Researcher: The target is the AsnC/Lrp ligand binding domain-containing transcription regulator from Raineyella.

Target sequence: MVGTAEAGATQVAAAQVEAYVLVQTEVGRSEEVTAAIRSIAGVVHADGVTGPYDVIVRAHATDMMALGRLIRAVQEVDGIARTVTCPVMAE

Starting minibinder: STVDDYEYFLDFMEEIFFDEKVIDYIVKNSSVDMLKLYLKNYQGYLSTFNSLVAELEKEDPNIPEDLLKRRDEIIARFKDAIKRFKEQIAAN

Modelled complex:
Amino acid sequence: MVGTAEAGATQVAAAQVEAYVLVQTEVGRSEEVTAAIRSIAGVVHADGVTGPYDVIVRAHATDMMALGRLIRAVQEVDGIARTVTCPVMAE
Amino acid sequence: STVDDYEYFLDFMEEIFFDEKVIDYIVKNSSVDMLKLYLKNYQGYLSTFNSLVAELEKEDPNIPEDLLKRRDEIIARFKDAIKRFKEQIAAN
Repeated sequence: MVGTAEAGATQVAAAQVEAYVLVQTEVGRSEEVTAAIRSIAGVVHADGVTGPYDVIVRAHATDMMALGRLIRAVQEVDGIARTVTCPVMAE
Repeated sequence: STVDDYEYFLDFMEEIFFDEKVIDYIVKNSSVDMLKLYLKNYQGYLSTFNSLVAELEKEDPNIPEDLLKRRDEIIARFKDAIKRFKEQIAAN
């Protein structure tokens, strides 16, 4: 009766959806925006960067709807001027 | 609301996955192996999109007709990209 070692790890074996989000902030607000983004569940990391964008975000979610909600949450952070979202391709 | 979430999801999909310049570049410049990777991912995106919009439509039977037309346009664009990837793979 111990044959209940079923495939409870299917979620782990399936590819999660991930994206990079490139963020431009309002002038002088990149540090506070980075901190706010880091607090959002599903954000793997967020780094302040040099170049045409101010913050680069790596995020993951269980599916596209969850990813879309996460991206919306990032976009709603006060101090963001624009974002570009680049989904990570799955093998 | 469900309608607001539906519209946001359509906006999101239209902005991220349907840049015609990028699709044109991919088709013209990618190796066969890269085209197969794009094909696999776009087939997955279409399958997921269909499932998610169907789920939202079950939650709210009053999705406006103009959004349903946008849904169909997005599906057609995915199918066109997939067809173009397949054709280019077959040509190589």

Modeller: All structures and binding outcomes here are computed predictions, not measurements.

Researcher: Does the K40H variant bind more tightly than our template, the starting design?

Modeller: No, far less tightly, by prediction. Binder Lys40, in helix 3, hydrogen bonds to the backbone of target Glu91. The variant cannot be placed reliably on the target, so whether histidine keeps that bond is unclear.

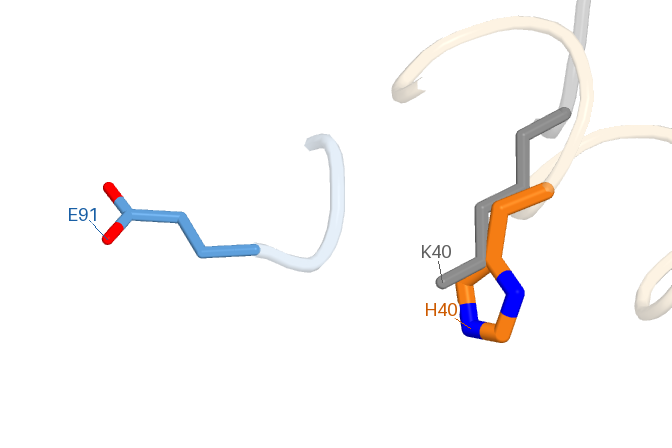
K40H beside target Glu91, with the old side chain gray, the new one orange and target residues blue. These views use one predicted model apiece and draw its polar contacts as dashes; the description keeps to bonds found in a majority of the models.

Researcher: So if I introduce F12W, does binding go down?

Modeller: Yes, predicted binding drops. Binder Phe12, in helix 1, rests against target Gly68 and Ile71. Tryptophan's placement is uncertain, but it may be too bulky so near the target's helix.

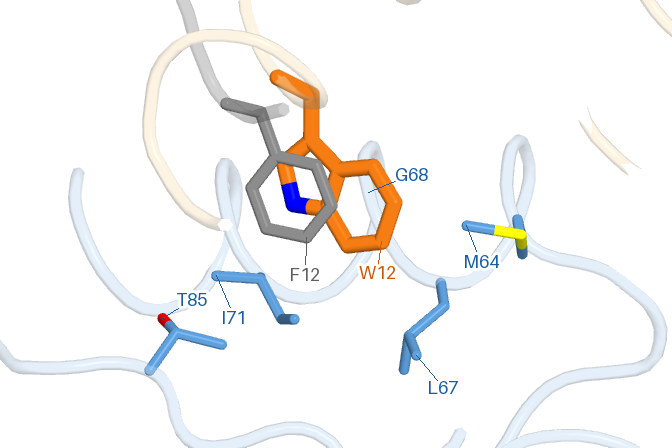
F12W with target Gly68, Ile71 and their neighbours.

Researcher: Say we engineer Y38L into the binder. Gain, loss, or no real change?

Modeller: A large predicted loss. Binder Tyr38, in helix 3, lies against target Met89. No dependable complex emerges with leucine; perhaps methionine needs the broad aromatic face.

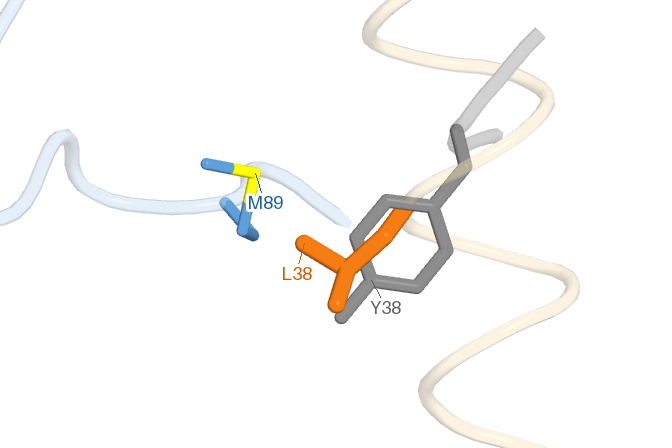
Y38L beside target Met89.

Researcher: Describe the binding consequence of F9Y.

Modeller: Decline, predicted to be steep. Binder Phe9, in helix 1, contacts target Met64. The variant's arrangement is unresolved, though burying tyrosine's hydroxyl without a partner could be costly.

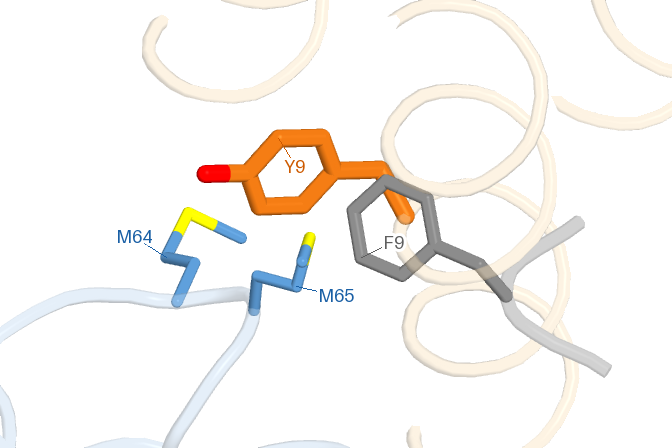
F9Y with target Met64 and Met65.

Researcher: Does Y45A sacrifice binding strength?

Modeller: Yes, a great deal of predicted strength. Binder Tyr45, in helix 3, only grazes target Met64, Pro87, Val88 and Met89, and alanine gives no trustworthy placement. The ring may fill more useful space than those light contacts suggest.

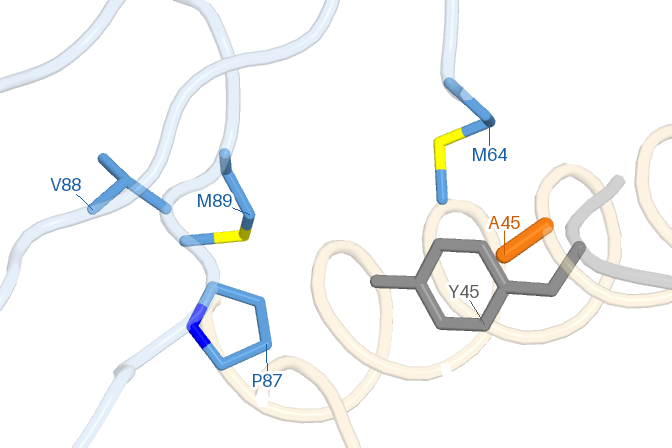
Y45A with target Met64, Pro87, Val88 and Met89.

Researcher: Does the I16T variant bind more tightly than the template?

Modeller: Yes, far more tightly in the prediction, and it becomes the template. Binder Thr16, in helix 1, meets target Thr85 and Pro87 as isoleucine does, so the contacts don't explain the gain. A smaller, more polar side chain may suit that strand.

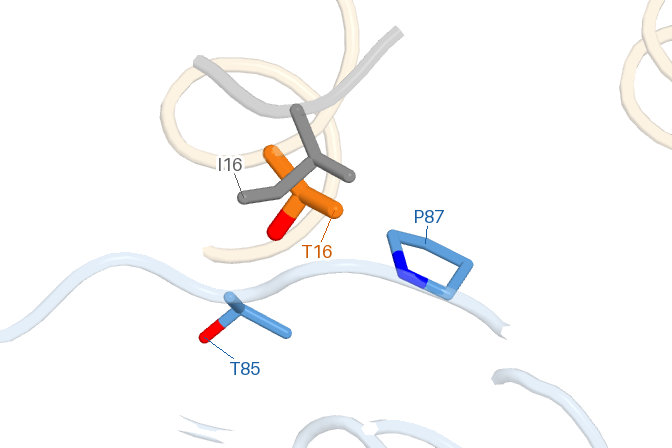
I16T with target Thr85 and Pro87.

Researcher: If I introduce F9L, does binding go down?

Modeller: Yes, modelled binding drops sharply. Binder Phe9 now spans target Met64 and Met65, whereas leucine reaches only Met65. Taken with tyrosine's result, this suggests a need for a wholly nonpolar ring.

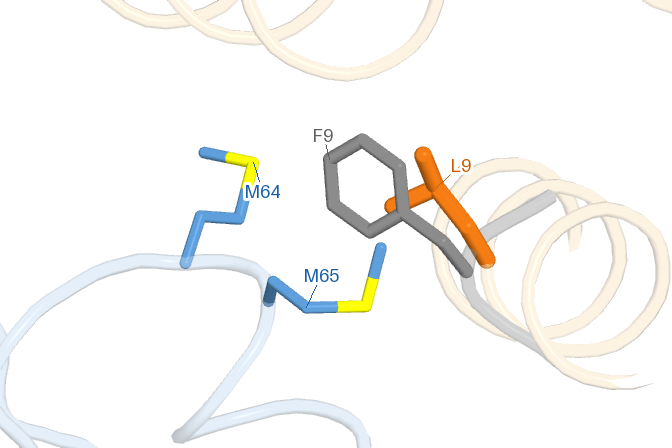
F9L with target Met64 and Met65.

Researcher: Say we make N41W. Gain, loss, or no real change?

Modeller: A heavy computed loss. Binder Asn41, in helix 3, nestles against target Met89 and Ala90 and hydrogen bonds to the latter's backbone. Tryptophan has no reliable placement, and probably cannot mimic that compact amide.

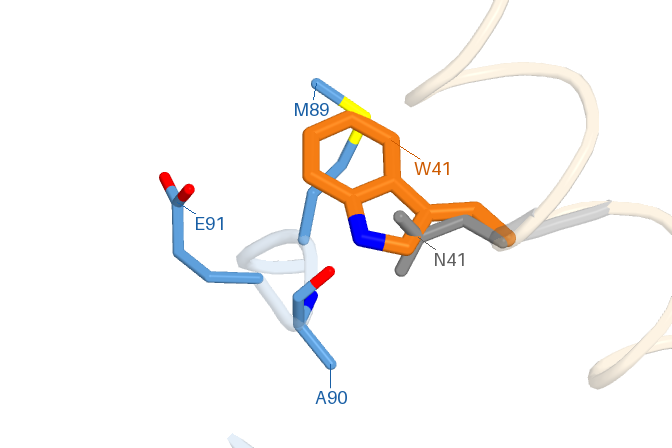
N41W laid onto the earlier design's pose, with target Met89, Ala90 and Glu91.

Researcher: What is the binding consequence of D33R?

Modeller: Negligible, by prediction. Binder Asp33, in helix 3, has no consistent target partner, and arginine merely brushes target Glu91 despite their opposite charges. The template keeps aspartate.

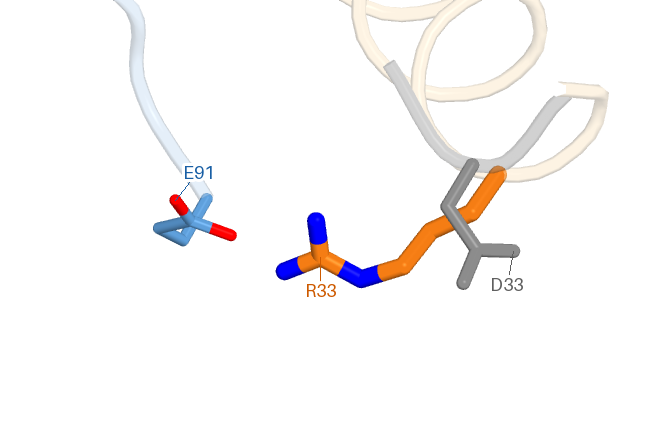
D33R near target Glu91.

Researcher: Does F18L sacrifice strength?

Modeller: No, predicted strength improves, and the edit joins the template. Neither residue at this helix 1 position steadily touches the target, so the effect seems indirect. Binder Asp5 gains a salt bridge to target Arg72, and binder Tyr8 gains packing and a backbone hydrogen bond with target Gly68. Meanwhile, binder Glu15 loses its hydrogen bond to target Gln75, and binder Thr48 leaves target Met64.

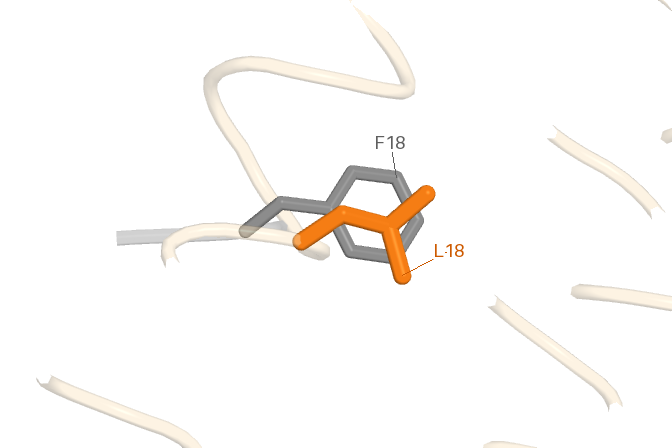
F18L, with no target residue close enough to draw.

Researcher: Does the M34F variant bind more tightly than this template?

Modeller: No, about as tightly in the model, so methionine stays. Binder Met34, in helix 3, only skims target Met89, and phenylalanine finds no lasting contact, so little seems at stake.

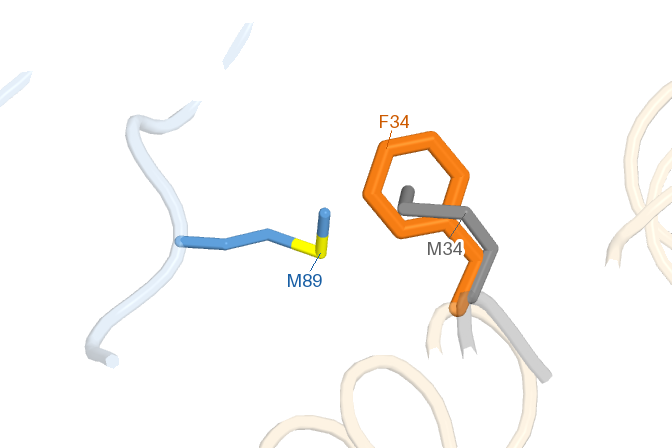
M34F near target Met89.

Researcher: So if I introduce F12K, does binding go down?

Modeller: Yes, predicted binding plunges. Binder Phe12 now covers target Met64, Leu67, Gly68 and Ile71. Lysine yields no convincing complex, plausibly because it brings a charge into this nonpolar patch.

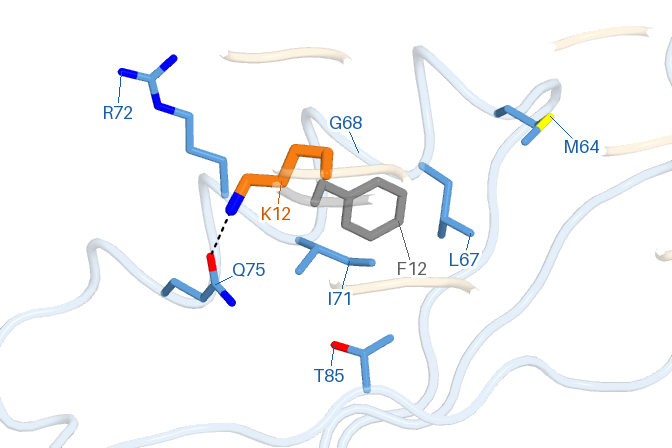
F12K with target Met64, Leu67, Gly68, Ile71 and their neighbours.

Researcher: Say we put K40H into the current template. Gain, loss, or no real change?

Modeller: No real change is predicted, and lysine stays. Histidine keeps the hydrogen bond to target Glu91's backbone. The same edit fares very badly in the starting design, so its cost apparently depends on the rest of the binder.

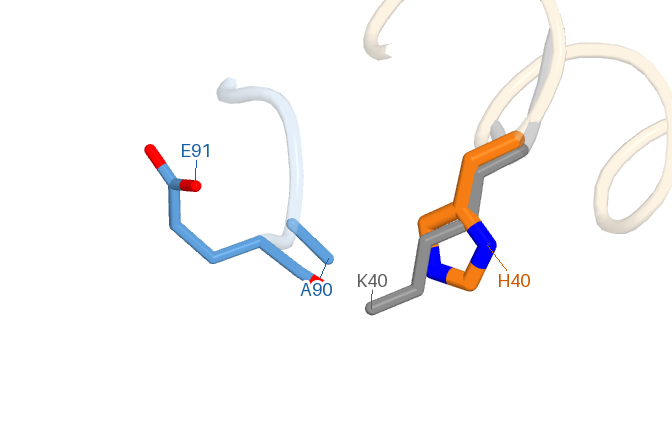
K40H with target Ala90 and Glu91.

Researcher: Give me the binding consequence of Y8L.

Modeller: Improvement, as modelled, making this the template. In helix 1, binder Tyr8 lies against target Gly68 and Arg72, hydrogen bonding to their backbones and to target Gln75. Leucine gives up those bonds but fits against target Gly68, Arg69 and Arg72. The salt bridge to Arg72 also passes from binder Asp5 to Asp11. Packing along the arginines' hydrocarbon stems may outweigh the lost bonds.

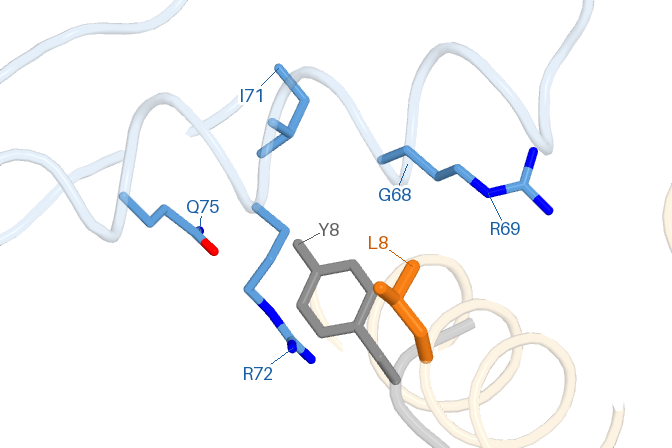
Y8L with target Gly68, Arg69, Ile71, Arg72 and Gln75.

Researcher: Does D11Y sacrifice strength?

Modeller: Yes, predicted strength falls. Binder Asp11, in helix 1, pairs with target Arg72, while neutral tyrosine holds no steady contact. Binder Leu8 also loses touch with target Gly68. The charge pair probably matters.

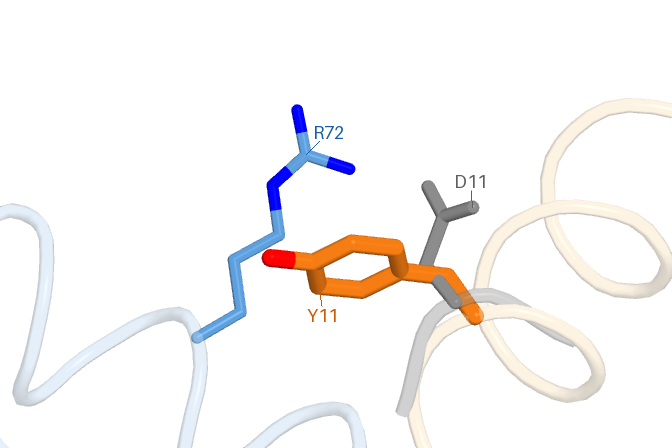
D11Y beside target Arg72.

Researcher: Does the F17V variant bind more tightly than the template?

Modeller: No, it is predicted to bind far less tightly. Binder Phe17, in helix 1, bridges target Met64 and Pro87. Valine only grazes Pro87, and binder Tyr45 loses its packing against Met64. Valine is probably too small to span the gap.

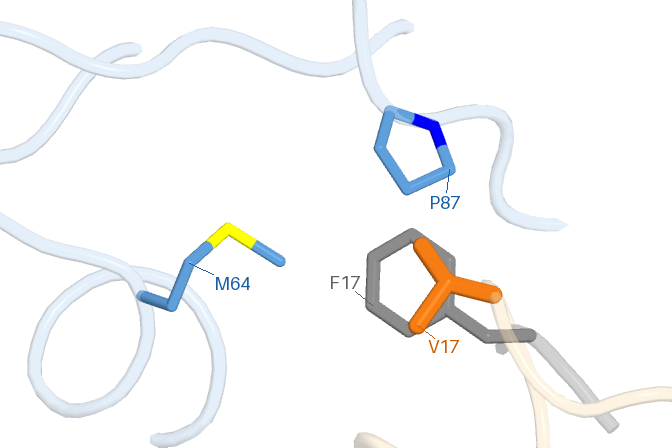
F17V with target Met64 and Pro87.

Researcher: If I introduce F17N, does binding go down?

Modeller: Yes, computed binding drops steeply, and the variant has no dependable placement. A small polar amide is presumably a poor substitute for a ring between target Met64 and Pro87.

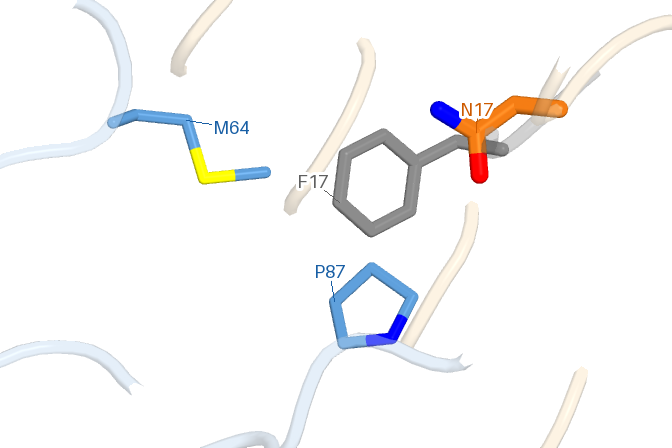
F17N with target Met64 and Pro87.

Researcher: Say we engineer Y45L. Gain, loss, or no real change?

Modeller: A large predicted loss. Binder Tyr45 sits against target Met64 in this template, but leucine scarcely reaches it, and binder Thr16 loses contact with target Thr85. As with alanine, the ring's bulk seems to be missed.

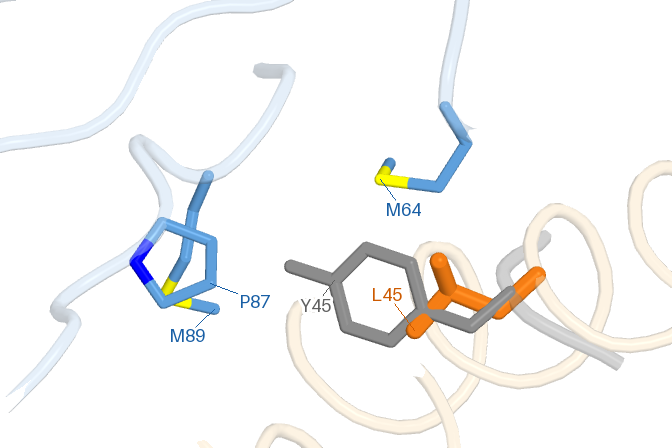
Y45L with target Met64, Pro87 and Met89.

Researcher: Does F17I sacrifice binding strength?

Modeller: Yes, severely, by prediction. Isoleucine retains target Met64 but loses Pro87, and binder Tyr45 again comes away from Met64. Hydrophobicity alone appears insufficient without phenylalanine's reach and shape.

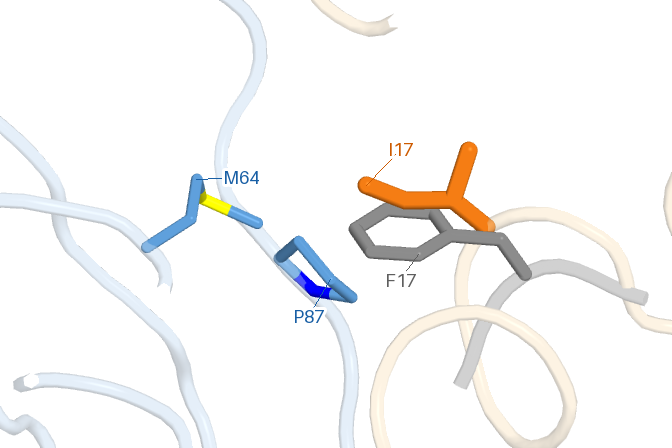
F17I with target Met64 and Pro87.

Researcher: Which design comes out best overall?

Modeller: The template carrying Y8L/I16T/F18L. It has a confidently modelled interface and far better predicted binding than the start.

Its sequence: STVDDYELFLDFMEETFLDEKVIDYIVKNSSVDMLKLYLKNYQGYLSTFNSLVAELEKEDPNIPEDLLKRRDEIIARFKDAIKRFKEQIAAN

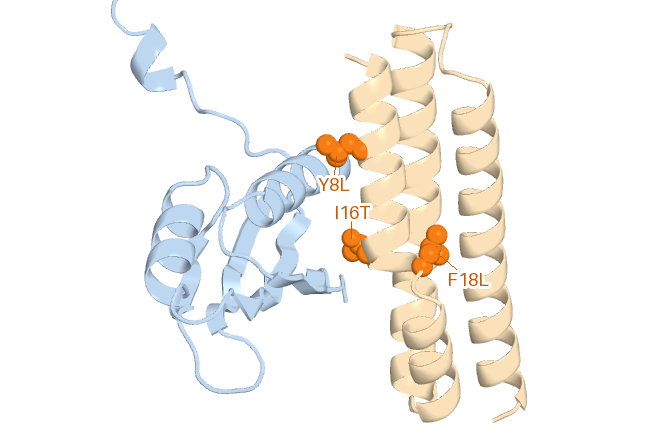
The final complex, with the target pale blue, the binder pale orange and the Y8L/I16T/F18L side chains as orange spheres.

Researcher: What does this target want from a binder?

Modeller: The predictions favor an aromatic cluster around target Met64, made of binder Phe9, Phe12, Phe17 and Tyr45. Binder Met13 also meets Met64, and binder Leu52 and Leu56 cover target Met65, though no variant tests those three.

Beside that cluster, they favor threonine over isoleucine at binder position 16, facing the target's strand. Along the target's helix, they favor binder Leu8 and an acidic Asp11 for target Arg72, with binder Asp5 pairing with target Arg69. Away from the interface, binder position 18 does better as leucine than phenylalanine.

At the target's Met89 to Glu91 loop, they favor the binder's aromatic Tyr38, its compact amide Asn41 and a hydrogen bond donor at position 40, where lysine is more dependable than histidine.

They argue against shrinking the interface rings, adding a hydroxyl at binder position 9, adding bulk or charge at 12, putting a large ring at 41, or giving up the salt bridge at 11.